# Nanobody variants against CutA1

The target is the divalent ion tolerance protein CutA1 from *Methanococcus voltae*.

Target sequence: MILIYSTFPSLNSAKSISELLLEKKLIFCANFWEHNSLYLGKTSDTLDYNEKILKNMDDGNSQIITSYEVGVVYKTSSKNWNELCNLFSEIHPYSTPILLKINVEELNSEFKEHLSNYGFK

Starting nanobody, numbered sequentially like the target: QVQLVEYGGGSVQAGGYLRLSCVASGSIFKTHNMGWYRQAPGKERELVASITRKDYPNYADSVKGRFTISRDNAKNTVYLQMNSLKPEDTAVYYCAALPATPYDPGYWGQGTQVTVSS

The predicted pose of the binder on its target:
């Protein structure tokens, strides 16, 4: 079993893509949540629609930006990783999205059996 | 220099149709997925439709089945075909280049007004 972490610009895109992945049986589950991110940007950068300057830095060249995002965690089998990466290159709203593969060391035996009933391990 | 220019806005009666187009500078069109946002008076800007560089579309629930997004890579142009228009679709529509990564900026045009009268 692996988890795949990604972020999406909107709730609709996270939901729509998760539904597609479930229909293709490439994931068992998608958990997603709206959140804000803080990150370092340059004062010369153009802000996106869901970005705001939280703070200008004392160096005069950088700023802390806050943005709205939707985080998603997919539960799936390790064998689906390459297919999911290829599919995300076609369908993800970001052209260069974050995709983090997280290996699950152990999970409870009852849930492991539940996953195997749906063809995931 | 990033430039996105919208065309095709206007006024139409409910049940009518409009086609918006957006011409983007070529470097942006090659590196960014494209979309359409709209903003009604007193409301936040919302993503209406997006399309990836590999022609995969996504739609807001409110427009599914009525709107179609498409792109023409040879002309660096993205289109929004809007059918079965409702008064609730009245807004300024913005062409957008979506951010390449979650931490990079996106871009948008000046917008075009769409007005749907009942």
């Amino acid at each position: 079993m692996i988890l795949i972490y990604s972020t999406f610009p909107s709730l609709n895109s996270a939901k729509s893509i998760s539904e597609l992945l479930l229909e293709k049986k490439l994931i068992f589950c998608a958990n997603f949540w709206e959140h804000n991110s803080l990150y370092l940007g340059k004062t010369s950068d153009t802000l996106d629609y869901n970005e705001k300057i939280l703070k200008n830095m004392d160096d005069g060249n950088s700023q802390i930006i806050t943005s709205y995002e939707v985080g998603v965690v997919y539960k799936t089998s390790s064998k689906n990783w390459n297919e999911l990466c290829n599919l995300f290159s076609e369908i993800h709203p970001y052209s260069t999205p974050i995709l983090l593969k997280i290996n699950v060391e152990e999970l409870n035996s009852e849930f492991k059996e539940h996953l195997s009933n749906y063809g995931f391990k | 220099q990033v430039q996105l220019v919208e065309y095709g806005g206007g006024s139409v009666q409910a049940g009518g149709y409009l086609r918006l187009s957006c011409v983007a500078s070529g470097s942006i069109f090659k590196t960014h997925n494209m979309g359409w946002y709209r903003q009604a008076p007193g409301k936040e800007r919302e993503l209406v439709a997006s399309i990836t560089r590999k022609d995969y579309p996504n739609y807001a629930d409110s427009v599914k089945g009525r709107f179609t997004i498409s792109r023409d890579n040879a002309k660096n142009t993205v289109y929004l075909q809007m059918n079965s228009l409702k008064p609730e679709d009245t807004a300024v529509y913005y062409c957008a280049a979506l951010p390449a990564t979650p931490y990079d900026p996106g871009y948008w045009g000046q917008g075009t007004q769409v007005t749907v009268s009942s």

All structures and binding outcomes here are predicted by computation, and none is measured.

## K54->R, P102->L, Y103->N

With K54->R, P102->L and Y103->N, the nanobody is less likely to bind, by the model, than the starting design, which remains the incumbent. Originally, K54 in CDR2 rests against target E90, while in CDR3 P102 packs on target Y94 and I98, and Y103 on I98. The variant has no reliable placement. Losing a rigid proline and an aromatic ring may weaken that hydrophobic patch, but the swaps cannot be separated.

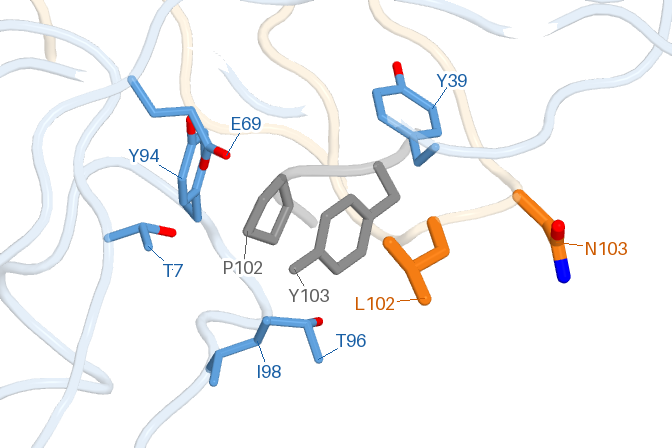
P102->L and Y103->N laid onto the earlier pose near target Y94 and I98, with old side chains gray, new ones orange and target residues blue. In every panel, a dashed line is a polar contact in that particular model; a bond that most other predictions lack is treated as absent in the text.

## N33->M, Y56->M, D104->K, G106->H

Combining N33->M, Y56->M, D104->K and G106->H lowers the predicted likelihood of binding. In the incumbent, N33 in CDR1 hydrogen-bonds to the backbone of target H92 and P93, and Y56 in CDR2 packs on target L20 and I91. The two CDR3 positions only graze the target. Methionine cannot reproduce the amide's bonds, a plausible cost, though the variant's pose is too uncertain to confirm it.

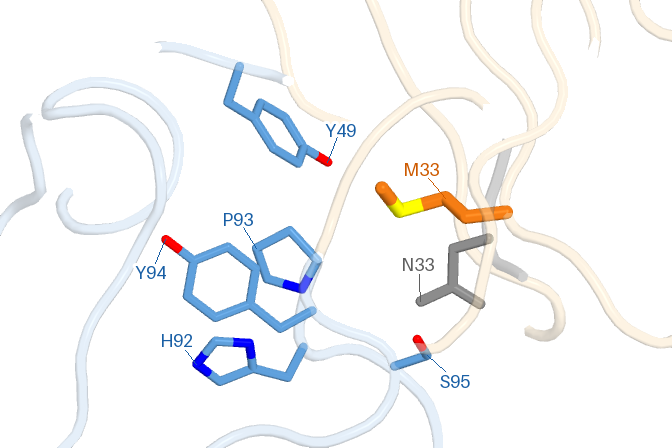
N33->M beside target H92, P93, Y94 and S95.

## D55->S, Y56->F, P99->G

The model rates the variant carrying D55->S, Y56->F and P99->G less likely to bind. Binder D55 has no stable contact to lose, and phenylalanine keeps the ring of Y56. Glycine, however, removes the CDR3 proline that lies against target D48 and Y94, and may loosen the loop. No dependable pose emerges to test this.

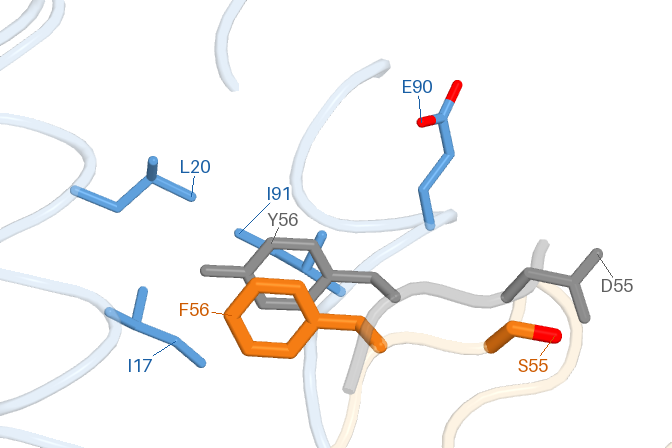
Y56->F and D55->S, with target I17, L20, E90 and I91.

## Y56->E, P102->F, Y103->D, P105->E

Binding becomes less likely, by the model, after Y56->E, P102->F, Y103->D and P105->E. Carboxylates replace the tyrosines that cover target L20, I91 and I98, and a CDR3 proline that skims target T46. Charge is costly to bury against hydrocarbon, which could explain why the complex cannot be placed with confidence.

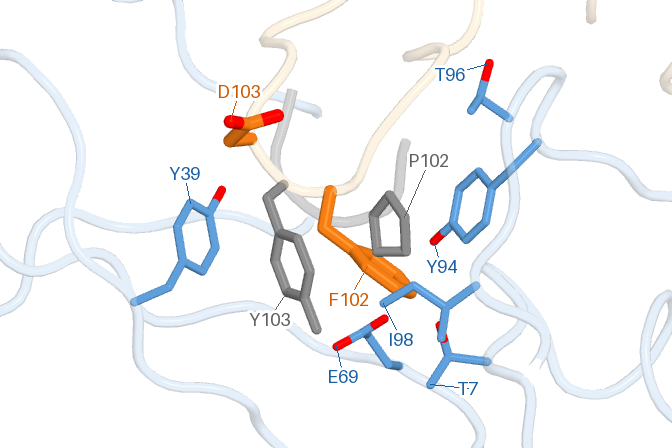
P102->F and Y103->D laid onto the earlier pose near target Y94, T96 and I98.

## Y103->R

On its own, Y103->R makes predicted binding less likely. The tyrosine packs on target I98, whereas the arginine variant finds no convincing pose. In this incumbent, a flexible, charged side chain seems a poor substitute for the ring.

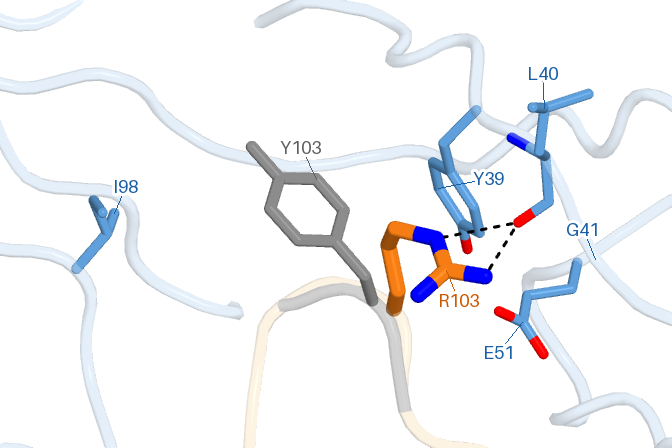
Y103->R near target Y39, E51 and I98.

## N33->L, T52->V, L98->Y, Y103->L

The variant with N33->L, T52->V, L98->Y and Y103->L is also less likely to bind, by the model. T52 in CDR2 hydrogen-bonds to the backbone of target E90 and packs on E90 and I91. Valine keeps its shape but lacks the hydroxyl, and leucine similarly removes the amide of binder N33. Lost backbone bonds are a reasonable suspect, though the pose is unresolved and CDR3 changes too.

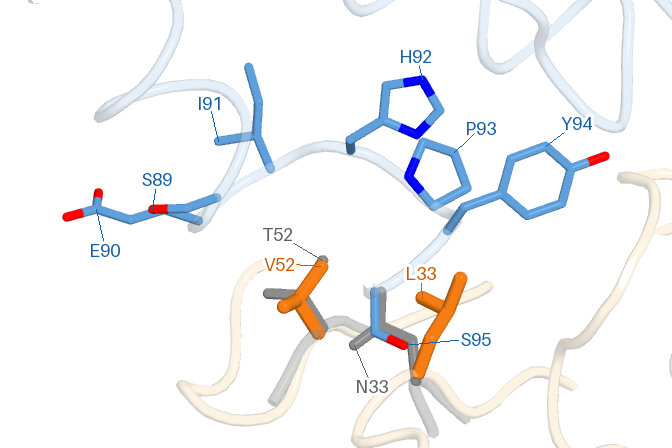
N33->L and T52->V laid onto the earlier pose along target S89 to S95.

## Y59->I

Y59->I leaves the predicted likelihood of binding about the same, and the swap is not kept. The CDR2 tyrosine only brushes target N12. Isoleucine hydrogen-bonds to N12 through its own backbone, suggesting that the side chain matters little.

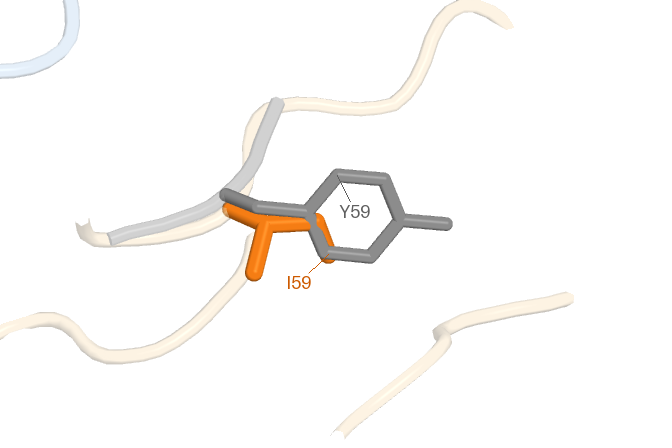
Y59->I, with no target residue near enough to draw.

## T52->V, A100->L, Y103->R

Together, T52->V, A100->L and Y103->R give a nanobody less likely to bind, by the model, with no trustworthy pose. A100 in CDR3 pairs its backbone with target S95 and T96, an arrangement that leucine might crowd. The T52 hydroxyl is also gone, but Y103->R is unfavorable alone and could account for the outcome.

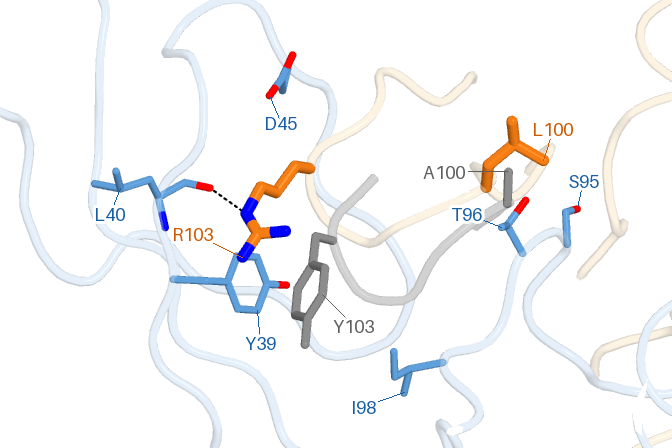
A100->L and Y103->R near target S95, T96 and I98.

## L98->Y

The single swap L98->Y reduces the modelled chance of binding. This CDR3 leucine makes only glancing contact with target P93, yet the tyrosine variant has no secure placement. So light a contact does not explain the loss.

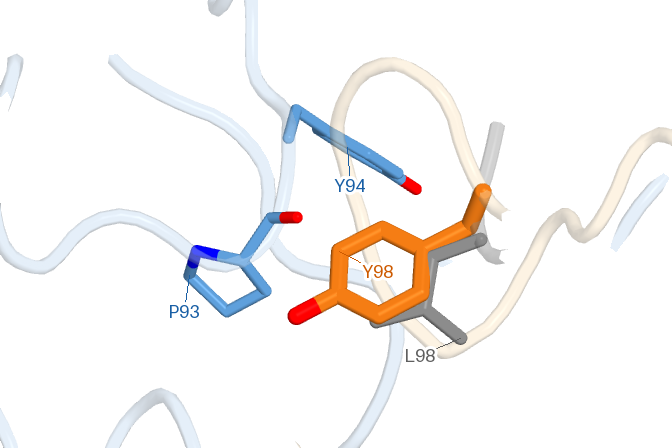
L98->Y laid onto the earlier pose beside target P93 and Y94.

## L98->F

With L98->F, binding is again less likely, by the model, and the pose again uncertain. Phenylalanine lacks tyrosine's hydroxyl, so the shared aromatic ring is the likelier problem. It may be too bulky near target P93, or may distort CDR3.

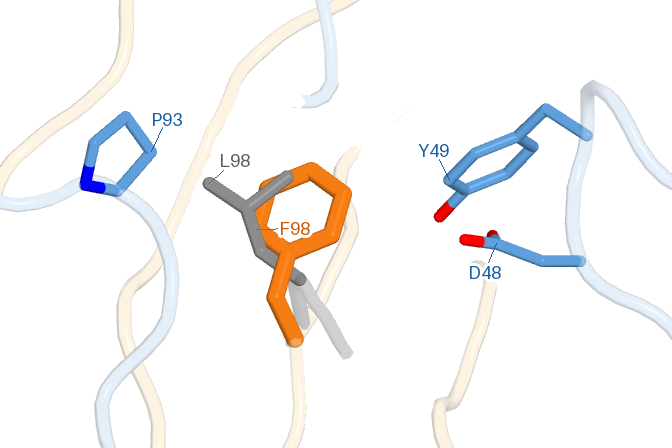
L98->F near target D48, Y49 and P93.

## Y59->M

The model finds Y59->M about as likely to bind as the incumbent, which is still the starting design. Like isoleucine, methionine makes a backbone hydrogen bond to target N12, while binder P99 loses its packing on target D48. Position 59 appears tolerant, with little to gain.

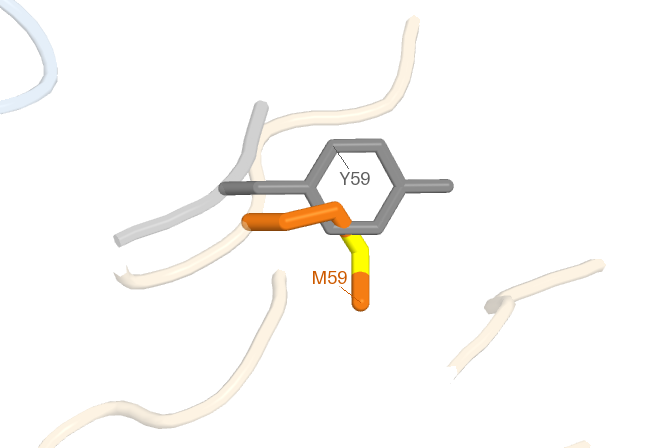
Y59->M, with no target residue within drawing range.

## P99->D

P99->D makes the nanobody far more likely to bind, by the model, and this variant becomes the incumbent. Proline's packing on target D48 and Y94 gives way to a hydrogen bond from aspartate to the backbone of target T96. A short carboxylate is well suited to accepting a bond from a main-chain NH.

The neighbors rearrange as well. Binder A100 loses its backbone pairing with target S95 and T96, and binder T31 its bond to S95. In exchange, binder H32 packs on S95, and N33 adds hydrogen bonds to the target Y94 backbone and, through its own backbone, to S95. The gain probably reflects both the new aspartate bond and a reseating of CDR1 and CDR3.

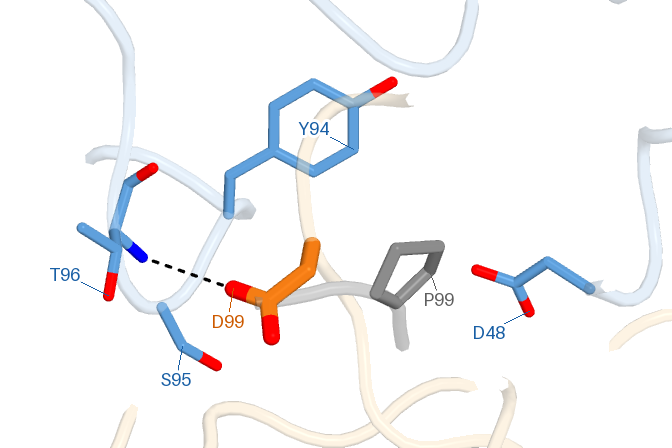
P99->D beside target D48, Y94, S95 and T96.

## H32->W, D104->S, P105->L

Adding H32->W, D104->S and P105->L yields a variant more likely to bind, by the model, and all are carried forward. Binder positions 104 and 105 previously had no stable contacts. S104 now hydrogen-bonds to target E51, an acid that aspartate would tend to repel. L105 bonds to target D48 through its backbone, which has an NH that proline lacks.

W32 has less contact with target S95 than histidine did. Elsewhere, framework Q39 gains a hydrogen bond to target Y49, and binder Y56 leaves target L20. The CDR3 changes offer a plausible explanation, although neither is tested alone.

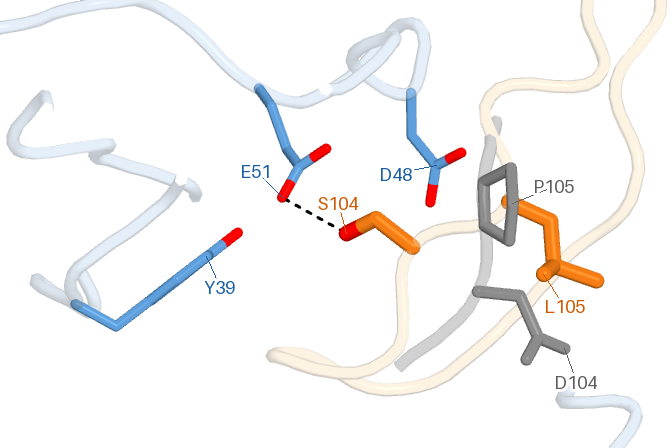
D104->S and P105->L near target Y39, D48 and E51.

## T52->K, N58->L, L105->F, G106->F

T52->K, N58->L, L105->F and G106->F leave the nanobody far less likely to bind, by the model, and without a credible pose. A long lysine replaces the compact threonine fitted against target E90 and I91. Leucine removes the hydrogen bond from N58 in CDR2 to target S16, and bulky rings arrive where the CDR3 backbone bonds to target D48. Crowding is possible, but no single swap can be blamed.

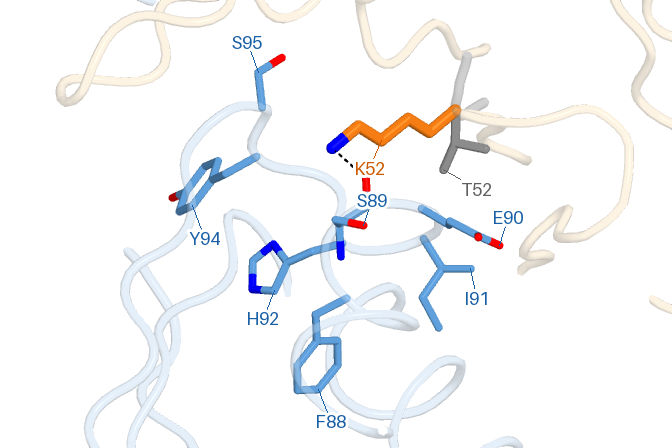
T52->K beside target E90, I91 and H92.

## N33->H, T52->S, P102->K, G106->D

Predicted binding is far less likely with N33->H, T52->S, P102->K and G106->D. In the incumbent, N33 bonds to the target backbone from H92 to Y94, and P102 now packs on target Y39. Histidine alters the bonding geometry, serine loses the T52 methyl, lysine replaces the proline ring, and aspartate brings negative charge toward target D48. Any of these might contribute, and no firm pose distinguishes them.

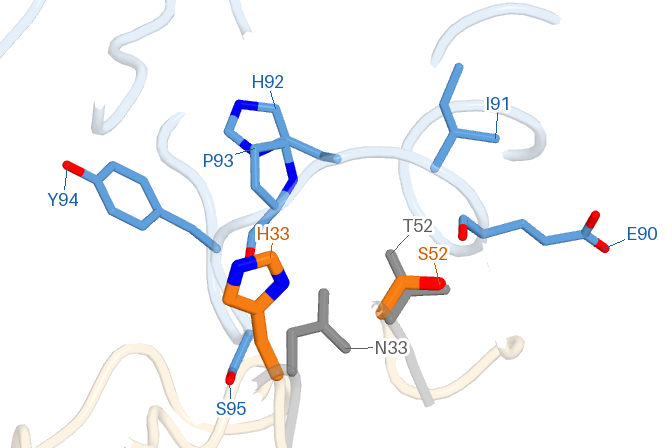
N33->H and T52->S laid onto the earlier pose along target E90 to S95.

## T31->D, N58->L, Y103->F, G106->K

The variant with T31->D, N58->L, Y103->F and G106->K is more likely to bind, by the model, and replaces the incumbent. L58 gives up the bond to target S16 but keeps contact with S13 and adds hydrophobic packing on I17 and P93. This swap also appeared in an unfavorable combination, so its context matters. K106 trades glycine's backbone bond to target D48 for packing on that residue, a salt bridge with E51 and a hydrogen bond to Y39.

Binder S104 switches its bond from target E51 to D48, T101 switches from target E69 to S67, and L105 loses its D48 bond. D31 and F103 make no lasting contacts, and their predecessors had only faint ones. The contacts point to L58 and K106, though neither is isolated.

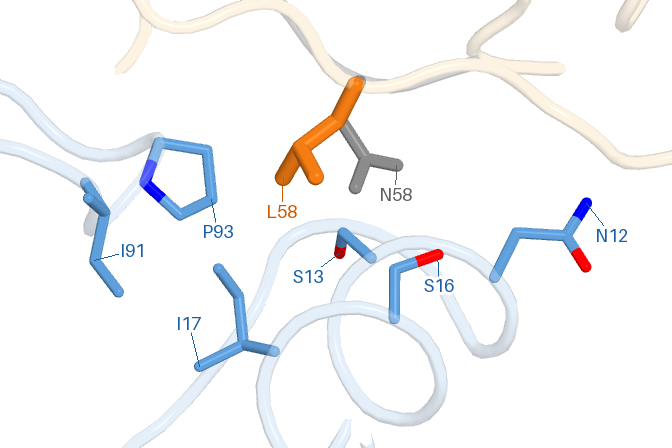
N58->L among target S13, S16, I17 and P93.

## What the predictions favor

This last incumbent is the best design overall. It has a confidently predicted interface and is far more likely to bind, by the model, than the starting nanobody.

Final sequence: QVQLVEYGGGSVQAGGYLRLSCVASGSIFKDWNMGWYRQAPGKERELVASITRKDYPLYADSVKGRFTISRDNAKNTVYLQMNSLKPEDTAVYYCAALDATPFSLKYWGQGTQVTVSS

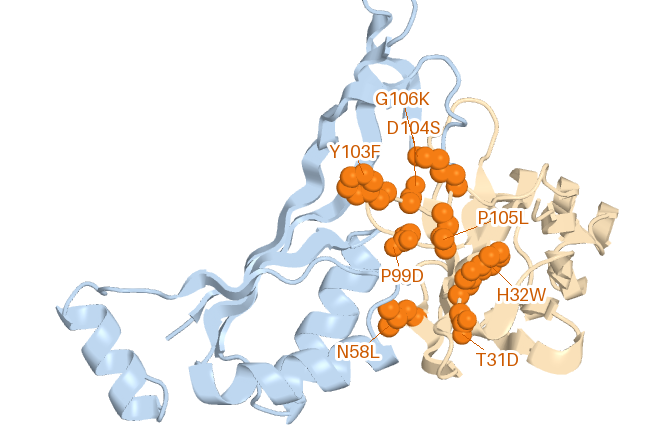
The final complex, with the target pale blue, the binder pale orange and side chains that differ from the start as orange spheres.

The predictions favor short polar side chains that meet the target's backbone from E90 to T96, as binder N33, T52 and D99 do. Aspartate at 99 has the clearest support, being a large gain from a single swap.

Hydrophobic packing surrounds these bonds: binder Y56 on target I91, L58 on I17 and P93, L98 on Y49, P93 and Y94, and P102 on Y39. Framework Y37, R45 and W108 pack on target Y49. Near the acidic target D48 and E51, the model favors a design with a small hydroxyl at binder position 104 and a lysine at 106.

The swaps to avoid are aromatic rings at 98 and arginine at 103, each unfavorable alone in the starting design. Replacing N33, T52, Y56 or P102, or adding acids at 105 or 106, also looks risky, though that evidence comes only from combined swaps. Changes at 59 bring no predicted advantage.